User: The target is a DnaJ-related protein N-terminal domain-containing protein from Pseudoalteromonas.

Target sequence: MLNPLLDATFRIITRERATQLHRLAATLDAEVGLPTLDSDPDKDLFKRNFLLMNALYQLQQEVAEQGYYLQVEAMDIRLSEQSLPSALQTRDPLREYYLDWCNYDTSKEEVNALLGQFWQRYLKAPTLAPQQHNELIQKWQLPNPYSRRQLSKRWRTLAFAAHPDQQGESSAFVQLQHEYEQLKYYAHAEE

Starting binder: SEEEEAMKYHFTNGLALTIVAKRKAKKLGLEDKLRKVMEEVAPEVLDSTIKALFEQIAAKVPN

Folding the sequences together gives this model.
């Protein structure tokens, strides 16, 4: 299976030992050009993401033979000099998926089958880039790290202040509720 | 542009993880349990517990 991005991806991750998938995509586009893979923008994104992850997982195996470990996560792509045979025994639920080229074009059909009630909630998930997460921690005056209990106490204080009258909604209250859902996603276990 | 692009890839990989978890749940006969959990999760709350559950299913089930 020939991935046209394999060599360029290798060059970038050895040069930038820690990056994120969107930055890798932008660098690849600037240096070698990323073609449009589908006329449908959503399909194009799925195929582009597949090529990037496929290249990364192939490289993960290749650099392991050279005594390196390539961590493959969309928000944390990292190359390190670790003891690598045991590192490749770590379970990664997406490795087999992205190494299987049958998933390049058929993933959309299975996604459509999942787009019913339950994945709509996940697509609305309040996920944050690390910088945005840190900014919310500061805005909410939370410790870092913070627990669900600490977050719930701050939420009650801020929500009460933002919703002091009898009106049903305000833009400030709605914004705080959205931020609360985002912060809950990252809260640490109770102590 | 930065945060929006990061979110696109994040969501796309979350969707792939969901596909893997659903396929493995089907192999184990757990589709009804997974559907029931997803129906019981309140629409206004999205919880890292659900994501962790999907990751555990995807990691524990052979293909």
């Amino acid at each position: 299976m020939l991935n046209p991005l394999l060599d360029a991806t290798f060059r970038i991750i050895t040069r930038e030992r820690a990056t994120q998938l969107h930055r890798l995509a932008a660098t690849l586009d600037a240096e070698v050009g990323l073609p449009t893979l589908d006329s449908d923008p959503d399909k194009d994104l799925f195929k582009r993401n597949f090529l990037l992850m496929n290249a990364l997982y192939q490289l993960q195996q290749e650099v392991a033979e050279q005594g390196y470990y390539l961590q493959v996560e969309a928000m944390d792509i990292r190359l390190s000099e670790q003891s690598l045979p045991s590192a490749l025994q770590t379970r990664d639920p997406l490795r087999e998926y992205y190494l299987d080229w049958c998933n390049y074009d058929t993933s959309k059909e299975e996604v459509n089958a999942l787009l019913g009630q339950f994945w709509q909630r996940y697509l609305k998930a309040p996920t944050l880039a690390p910088q945005q997460h840190n900014e919310l921690i500061q805005k909410w005056q939370l410790p870092n790290p913070y627990s669900r209990r600490q977050l719930s106490k701050r939420w009650r204080t801020l929500a009460f202040a933002a919703h002091p009258d009898q009106q049903g909604e305000s833009s400030a209250f709605v914004q705080l509720q959205h931020e609360y859902e985002q912060l809950k996603y990252y809260a640490h276990a109770e102590e | 542009s930065e945060e929006e692009e990061a979110m696109k890839y994040h969501f796309t990989n979350g969707l792939a993880l969901t596909i893997v978890a659903k396929r493995k749940a089907k192999k184990l006969g757990l589709e009804d349990k997974l559907r029931k959990v997803m129906e019981e999760v309140a629409p206004e709350v999205l919880d890292s517990t659900i994501k962790a559950l999907f990751e555990q299913i995807a990691a524990k089930v052979p293909n």

Advisor: All structures and binding effects discussed here are computed predictions, not measurements.

User: With the starting binder as the template, what does F11->G + V41->S do?

Advisor: Binder F11, in helix 1, only grazes target Y122, and V41, in helix 2, has no stable target contact. Predicted binding is unchanged, so the template stays. The binder shifts, and neither new residue engages the target, suggesting that the old side chains contribute little here.

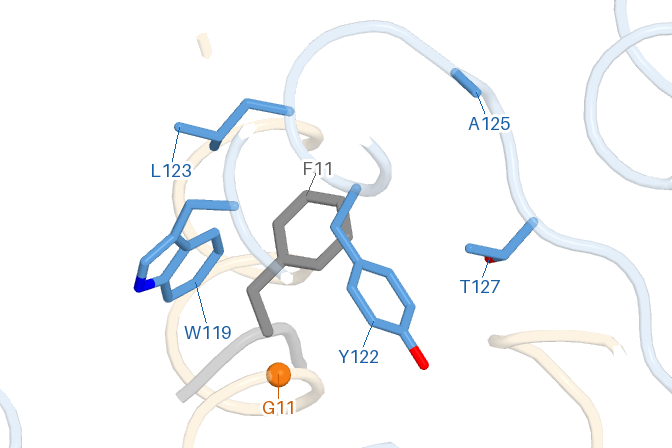
F11->G, with the old side chain gray, the new one orange, and target residues including W119, Y122 and L123 blue. Only one of the repeated predictions is pictured each time, with dashes for its possible hydrogen bonds; the text follows the consensus of the predictions, so the two can differ.

User: What about L46->I + A59->M?

Advisor: The binder's loop residue L46 rests on target Y122, and A59, in helix 3, on target R91. The variant is expected to bind about as well, and the template is kept. I46 preserves the Y122 contact, as suits a similar hydrophobic side chain. M59 finds no partner and binder L17 leaves target P93, apparently at little cost.

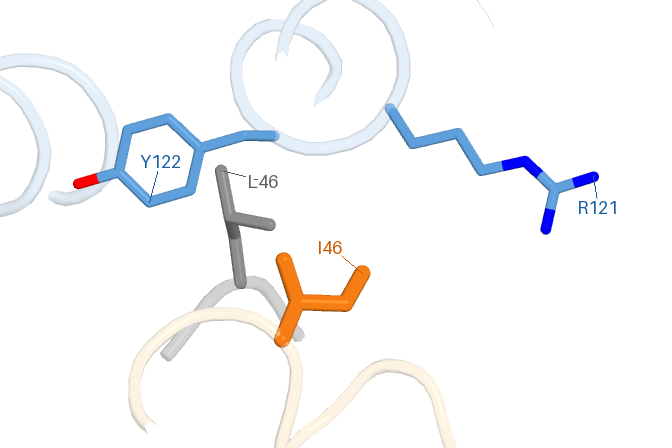
L46->I, shown with target R121 and Y122.

User: And N13->P + L15->K + L46->Q?

Advisor: In helix 1, binder N13 hydrogen-bonds to target N49 and Y98, and L15 lies against target F46 and V111. Binder L46 meets target Y122. Predicted binding is greatly reduced, and the swaps are dropped. No reliable bound structure emerges. Proline may disrupt both the helix and the hydrogen bonds, and lysine may put charge on a nonpolar patch, but their effects cannot be separated.

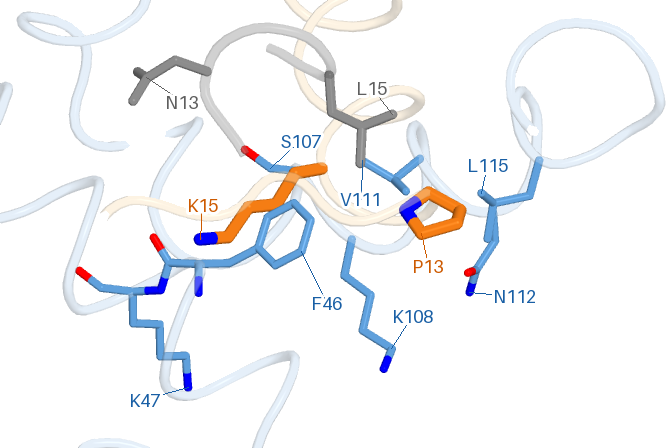
N13->P + L15->K laid onto the template's pose, with target residues including F46, V111 and L115.

User: How does M38->A + L46->F fare?

Advisor: Binder M38, in helix 2, brushes target F118, while L46 sits on target Y122. Predicted binding is unchanged, as is the template. Neither replacement holds a target contact, so the original contacts seem dispensable.

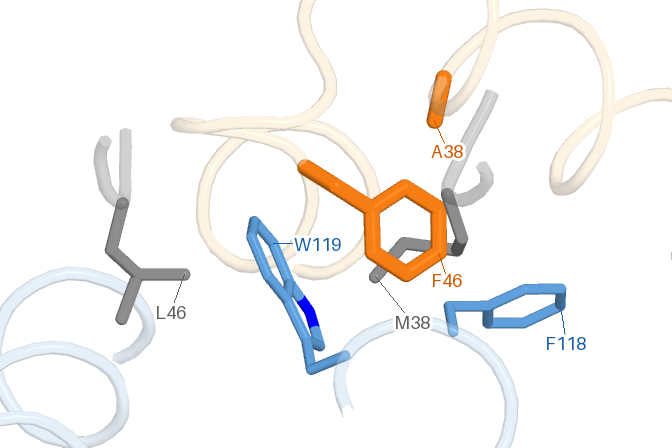
M38->A + L46->F, shown with target F118 and W119.

User: What follows from E3->D + A58->Y?

Advisor: Binder E3, early in helix 1, has no lasting partner, and A58, in helix 3, touches target P93. Predicted binding stays level, so the template remains. Neither new residue engages the target, but the binder moves, bringing its I19 onto target F46 and its L46 onto target F118. These gains may offset the lost contact.

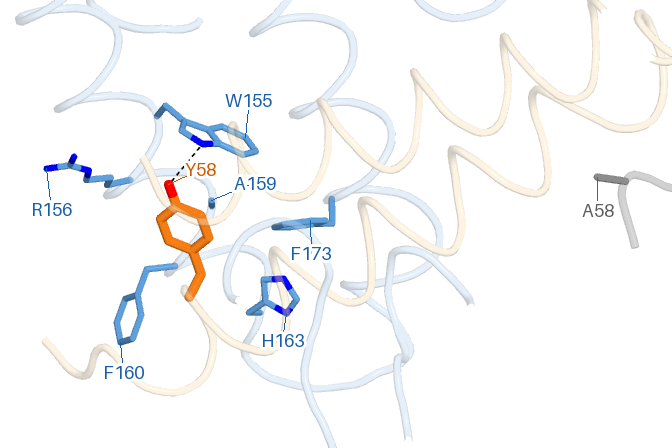
A58->Y, with target residues including W155, F160 and H163.

User: What happens with F11->K + N13->Q + G14->I?

Advisor: All are in helix 1: F11 grazes target Y122, N13 bonds to target N49 and Y98, and G14 has no stable contact. This step is predicted to leave binding about the same and is not carried forward. In a shifted pose, Q13 keeps both hydrogen bonds and adds packing on target M53 and A74, suggesting that either amide suits this site. K11 skims target Y122 and L123, I14 meets target W119, and binder F54 reaches target P93, without a net benefit.

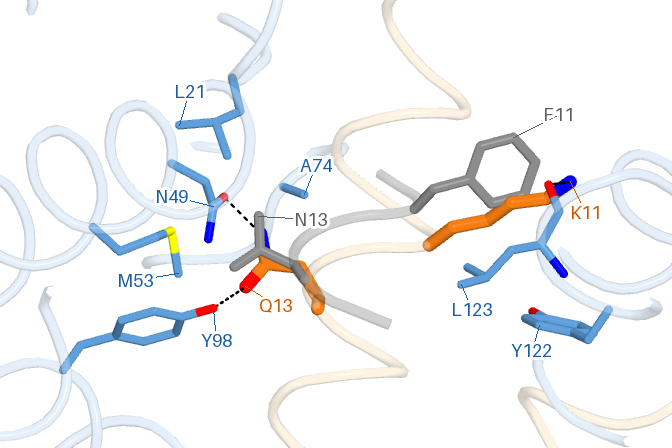
F11->K + N13->Q, with target residues including N49, Y98 and Y122.

User: And L17->A + V45->A + K51->R?

Advisor: Binder L17, in helix 1, covers target P93 and L94. V45, in the loop, has no steady partner, and K51, in helix 3, just reaches target Y122. Predicted binding is unchanged, and the template holds. A17 only brushes target L94, while A45 and R51 make no lasting contact. A shift puts binder H10 on target M75 and binder F11 on target W119, perhaps compensating for the smaller side chain at 17.

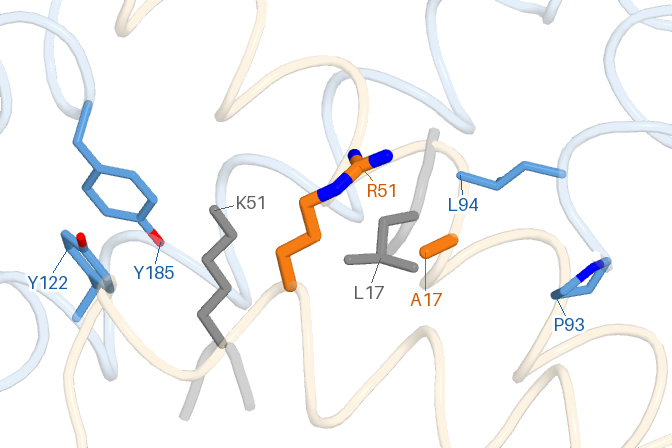
L17->A + K51->R, with target residues including P93, L94 and Y122.

User: What does K24->R + R35->E do?

Advisor: Neither binder K24, in helix 1, nor R35, in helix 2, has a stable target contact. Predicted binding is improved, and this becomes the template. R24 forms a salt bridge with target E96, while E35 has no target partner. As the pose adjusts, binder F54 meets target P93, binder A58 meets target R91, and binder L15 leaves target F46. Arginine's reach toward an acidic side chain may explain the gain, though neither swap is tested alone.

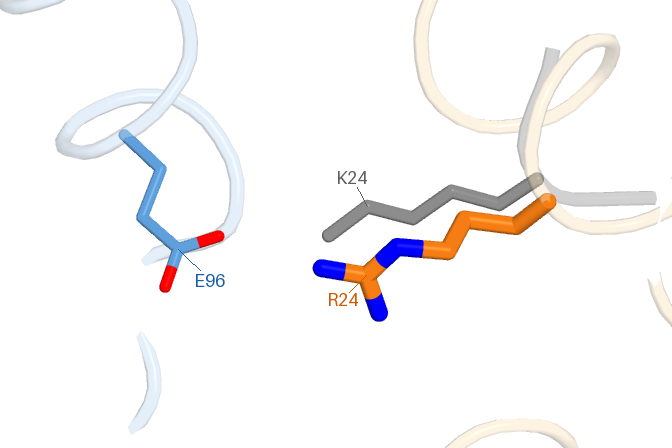
K24->R, shown with target E96.

User: How about F11->S + V20->I + E55->Q?

Advisor: Binder V20, in helix 1, leans on target Y97. F11 and the helix 3 residue E55 have no steady target contacts in this template. The variant is expected to be a much weaker binder and is set aside. It has no dependable pose. The larger isoleucine might crowd Y97, especially as earlier swaps at 11 are tolerated, but the contacts cannot settle the cause.

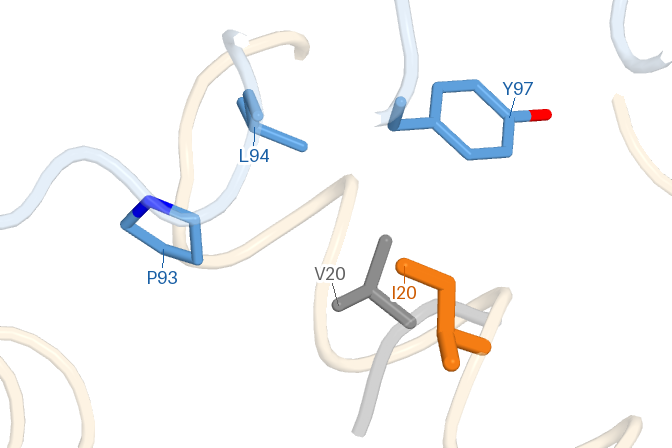
V20->I laid onto the template's pose, with target P93, L94 and Y97.

User: What comes of N13->L + L15->K?

Advisor: Binder N13 bonds to target N49 and Y98, and L15 now nestles against target L114, L115 and F118. The pair is predicted to impair binding severely, so the template stays. No convincing complex forms. Leucine cannot make the amide's hydrogen bonds, and lysine probably suits the hydrophobic patch poorly. Both steps containing L15->K also alter N13, so either position could be responsible.

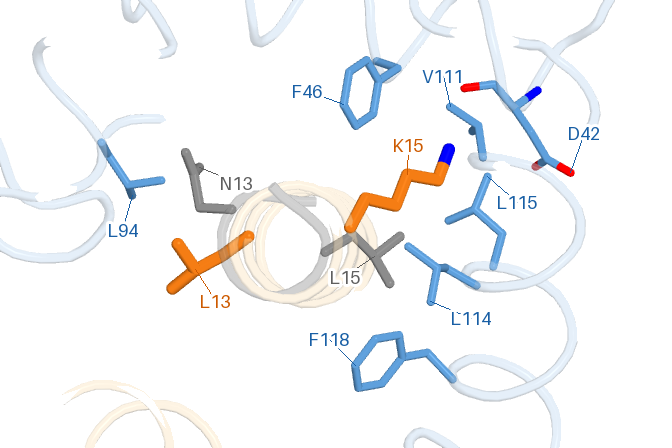
N13->L + L15->K laid onto the template's pose, with target residues including L114, L115 and F118.

User: And A6->M + H10->L + L46->Q?

Advisor: In helix 1, binder A6 touches target H22 and M75, while H10 has no stable partner. Binder L46 now lies on target F118. Predicted binding is greatly improved, making this the new template. M6 keeps both contacts, and L10 joins it on M75. Q46 hydrogen-bonds to the backbone of target A87 and T90 and packs against A87 and D92.

The pose shifts, with binder F11, N13 and V41 gaining packing on target W119, Y98 and P93, respectively. Binder Y9 loses its hydrogen bond to target R48, R24 its bridge to target E96, and F54 its contact with target P93. Better hydrophobic cover of M75 and a polar anchor for the loop plausibly outweigh these losses, but no swap can take sole credit. The earlier step containing L46->Q may have suffered from its accompanying swaps.

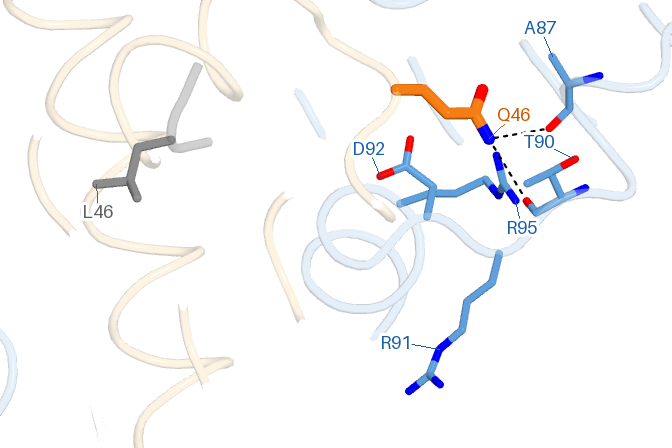
L46->Q, with target residues including A87, T90 and D92.

User: What is the effect of N13->Y + R23->H + D47->Y?

Advisor: Binder N13 bonds to target N49 and Y98. R23, in helix 1, hydrogen-bonds to target N103 and pairs with target E110. D47, in the loop, bonds to the backbone of target A74 while touching the like-charged target E73. Predicted binding is sharply reduced, and the template is retained. There is no trustworthy pose to inspect. Tyrosine may be too bulky at 13, and all three swaps put polar contacts at risk.

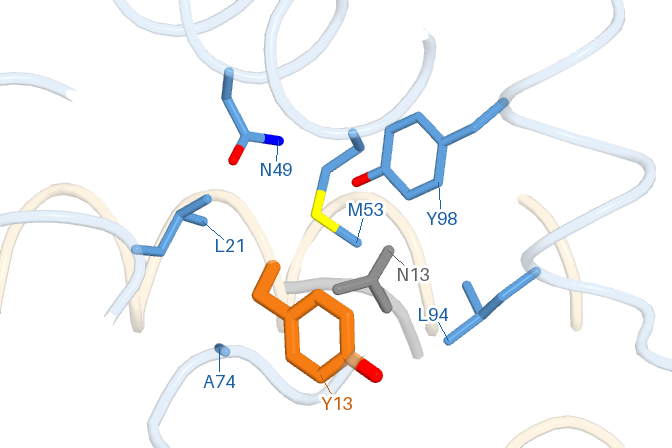
N13->Y, with target residues including N49, M53 and Y98.

User: How does E44->K + S48->T turn out?

Advisor: Binder E44, in helix 2, forms a salt bridge with target R91 and touches P93. S48, in helix 3, grazes target E73. A far weaker binder is expected, so neither swap is kept. Neither new residue holds a contact, and the binder moves: its V41 and V45 leave target P93, and its N13 loses packing on target Y98. Reversing the charge opposite R91 is the likelier cause, though it is not isolated.

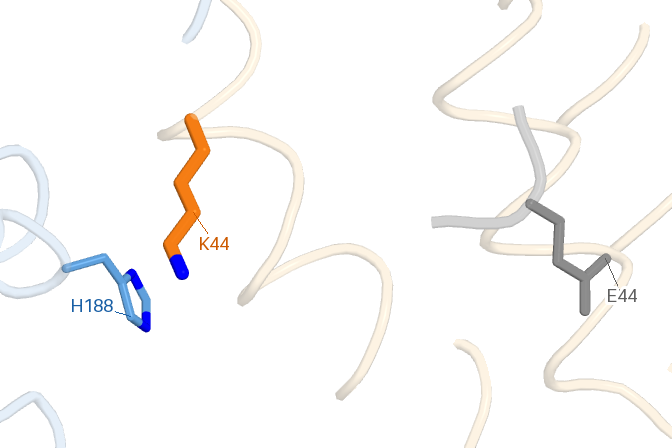
E44->K, shown with target H188.

User: What about F54->H + K60->R?

Advisor: Both sit in helix 3, where F54 now has no steady partner and K60 lightly touches target F118. The step is predicted to impair binding greatly, leaving the template in place. H54 bonds to the backbone of target Y122, and R60 has no stable contact. In the altered pose, binder M38 meets target Y122, binder I19 trades target E110 for Y97, and binder Q46 loses its bond and packing with target A87. Loosening that loop anchor may matter, but the contacts do not clearly explain so large a drop.

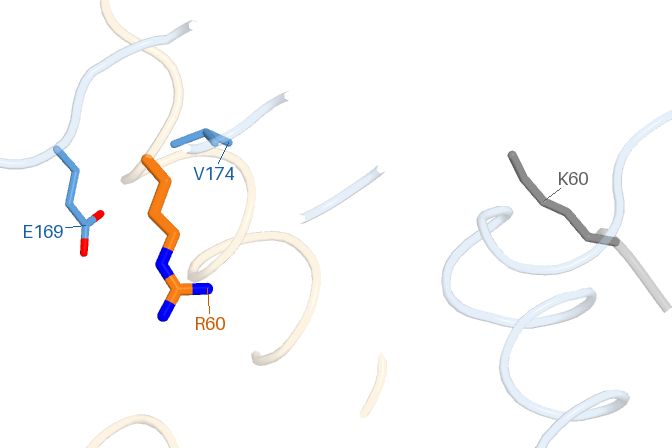
K60->R, shown with target E169 and V174.

User: And R23->I + R24->F?

Advisor: Binder R23 engages target N103 and E110, while R24 now sits near the like-charged target R91. Predicted binding is heavily reduced, and the swaps are discarded. No reliable pose results. Losing R23's polar contacts probably outweighs any relief of repulsion at 24. That fits the step containing R23->H, although neither step changes R23 alone.

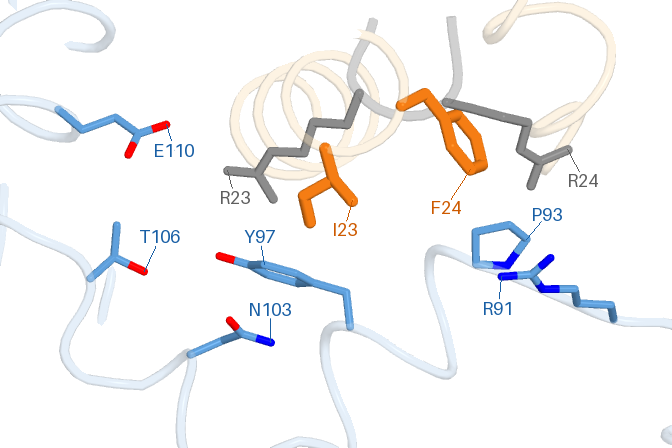
R23->I + R24->F, with target residues including R91, N103 and E110.

User: Which design is best overall, and what does this target want?

Advisor: The best carries A6->M + H10->L + K24->R + R35->E + L46->Q. Its interface is confidently modelled, and it is expected to be a much stronger binder than the start.

Final binder: SEEEEMMKYLFTNGLALTIVAKRRAKKLGLEDKLEKVMEEVAPEVQDSTIKALFEQIAAKVPN

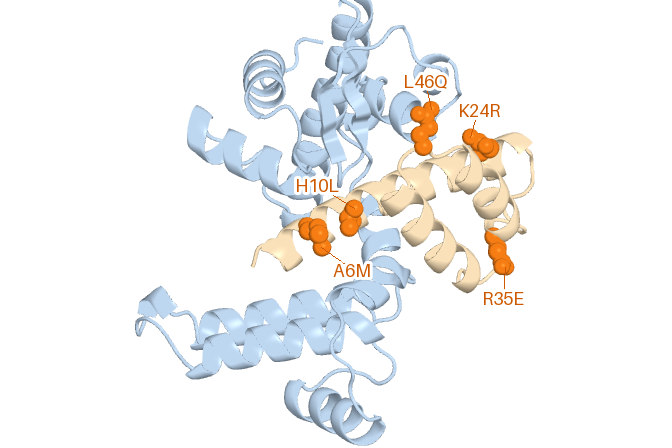
The final complex, with the target pale blue, the binder pale orange, and side chains that differ from the start as orange spheres.

The predictions favor an interface carried by helix 1, with hydrophobic side chains at binder 6 and 10 against target M75, Y9 among target L21, L45 and L52, L15 against target F46, L114 and L115, and compact A16 and V20 on target Y97. They also favor an amide at binder 13 for target N49 and Y98, and arginine at 23 for target N103 and E110. Beyond that helix, they favor an acidic residue at binder 44 facing target R91, and glutamine at 46 to bond with the target's backbone.

The swaps to avoid, all inferred from combined steps, are proline, leucine or tyrosine at binder 13, lysine at 15 or 44, and loss of arginine at 23. Extra bulk at 20 and swaps at 54 and 60 also warrant caution, since even mild-looking changes can accompany a large fall in predicted binding.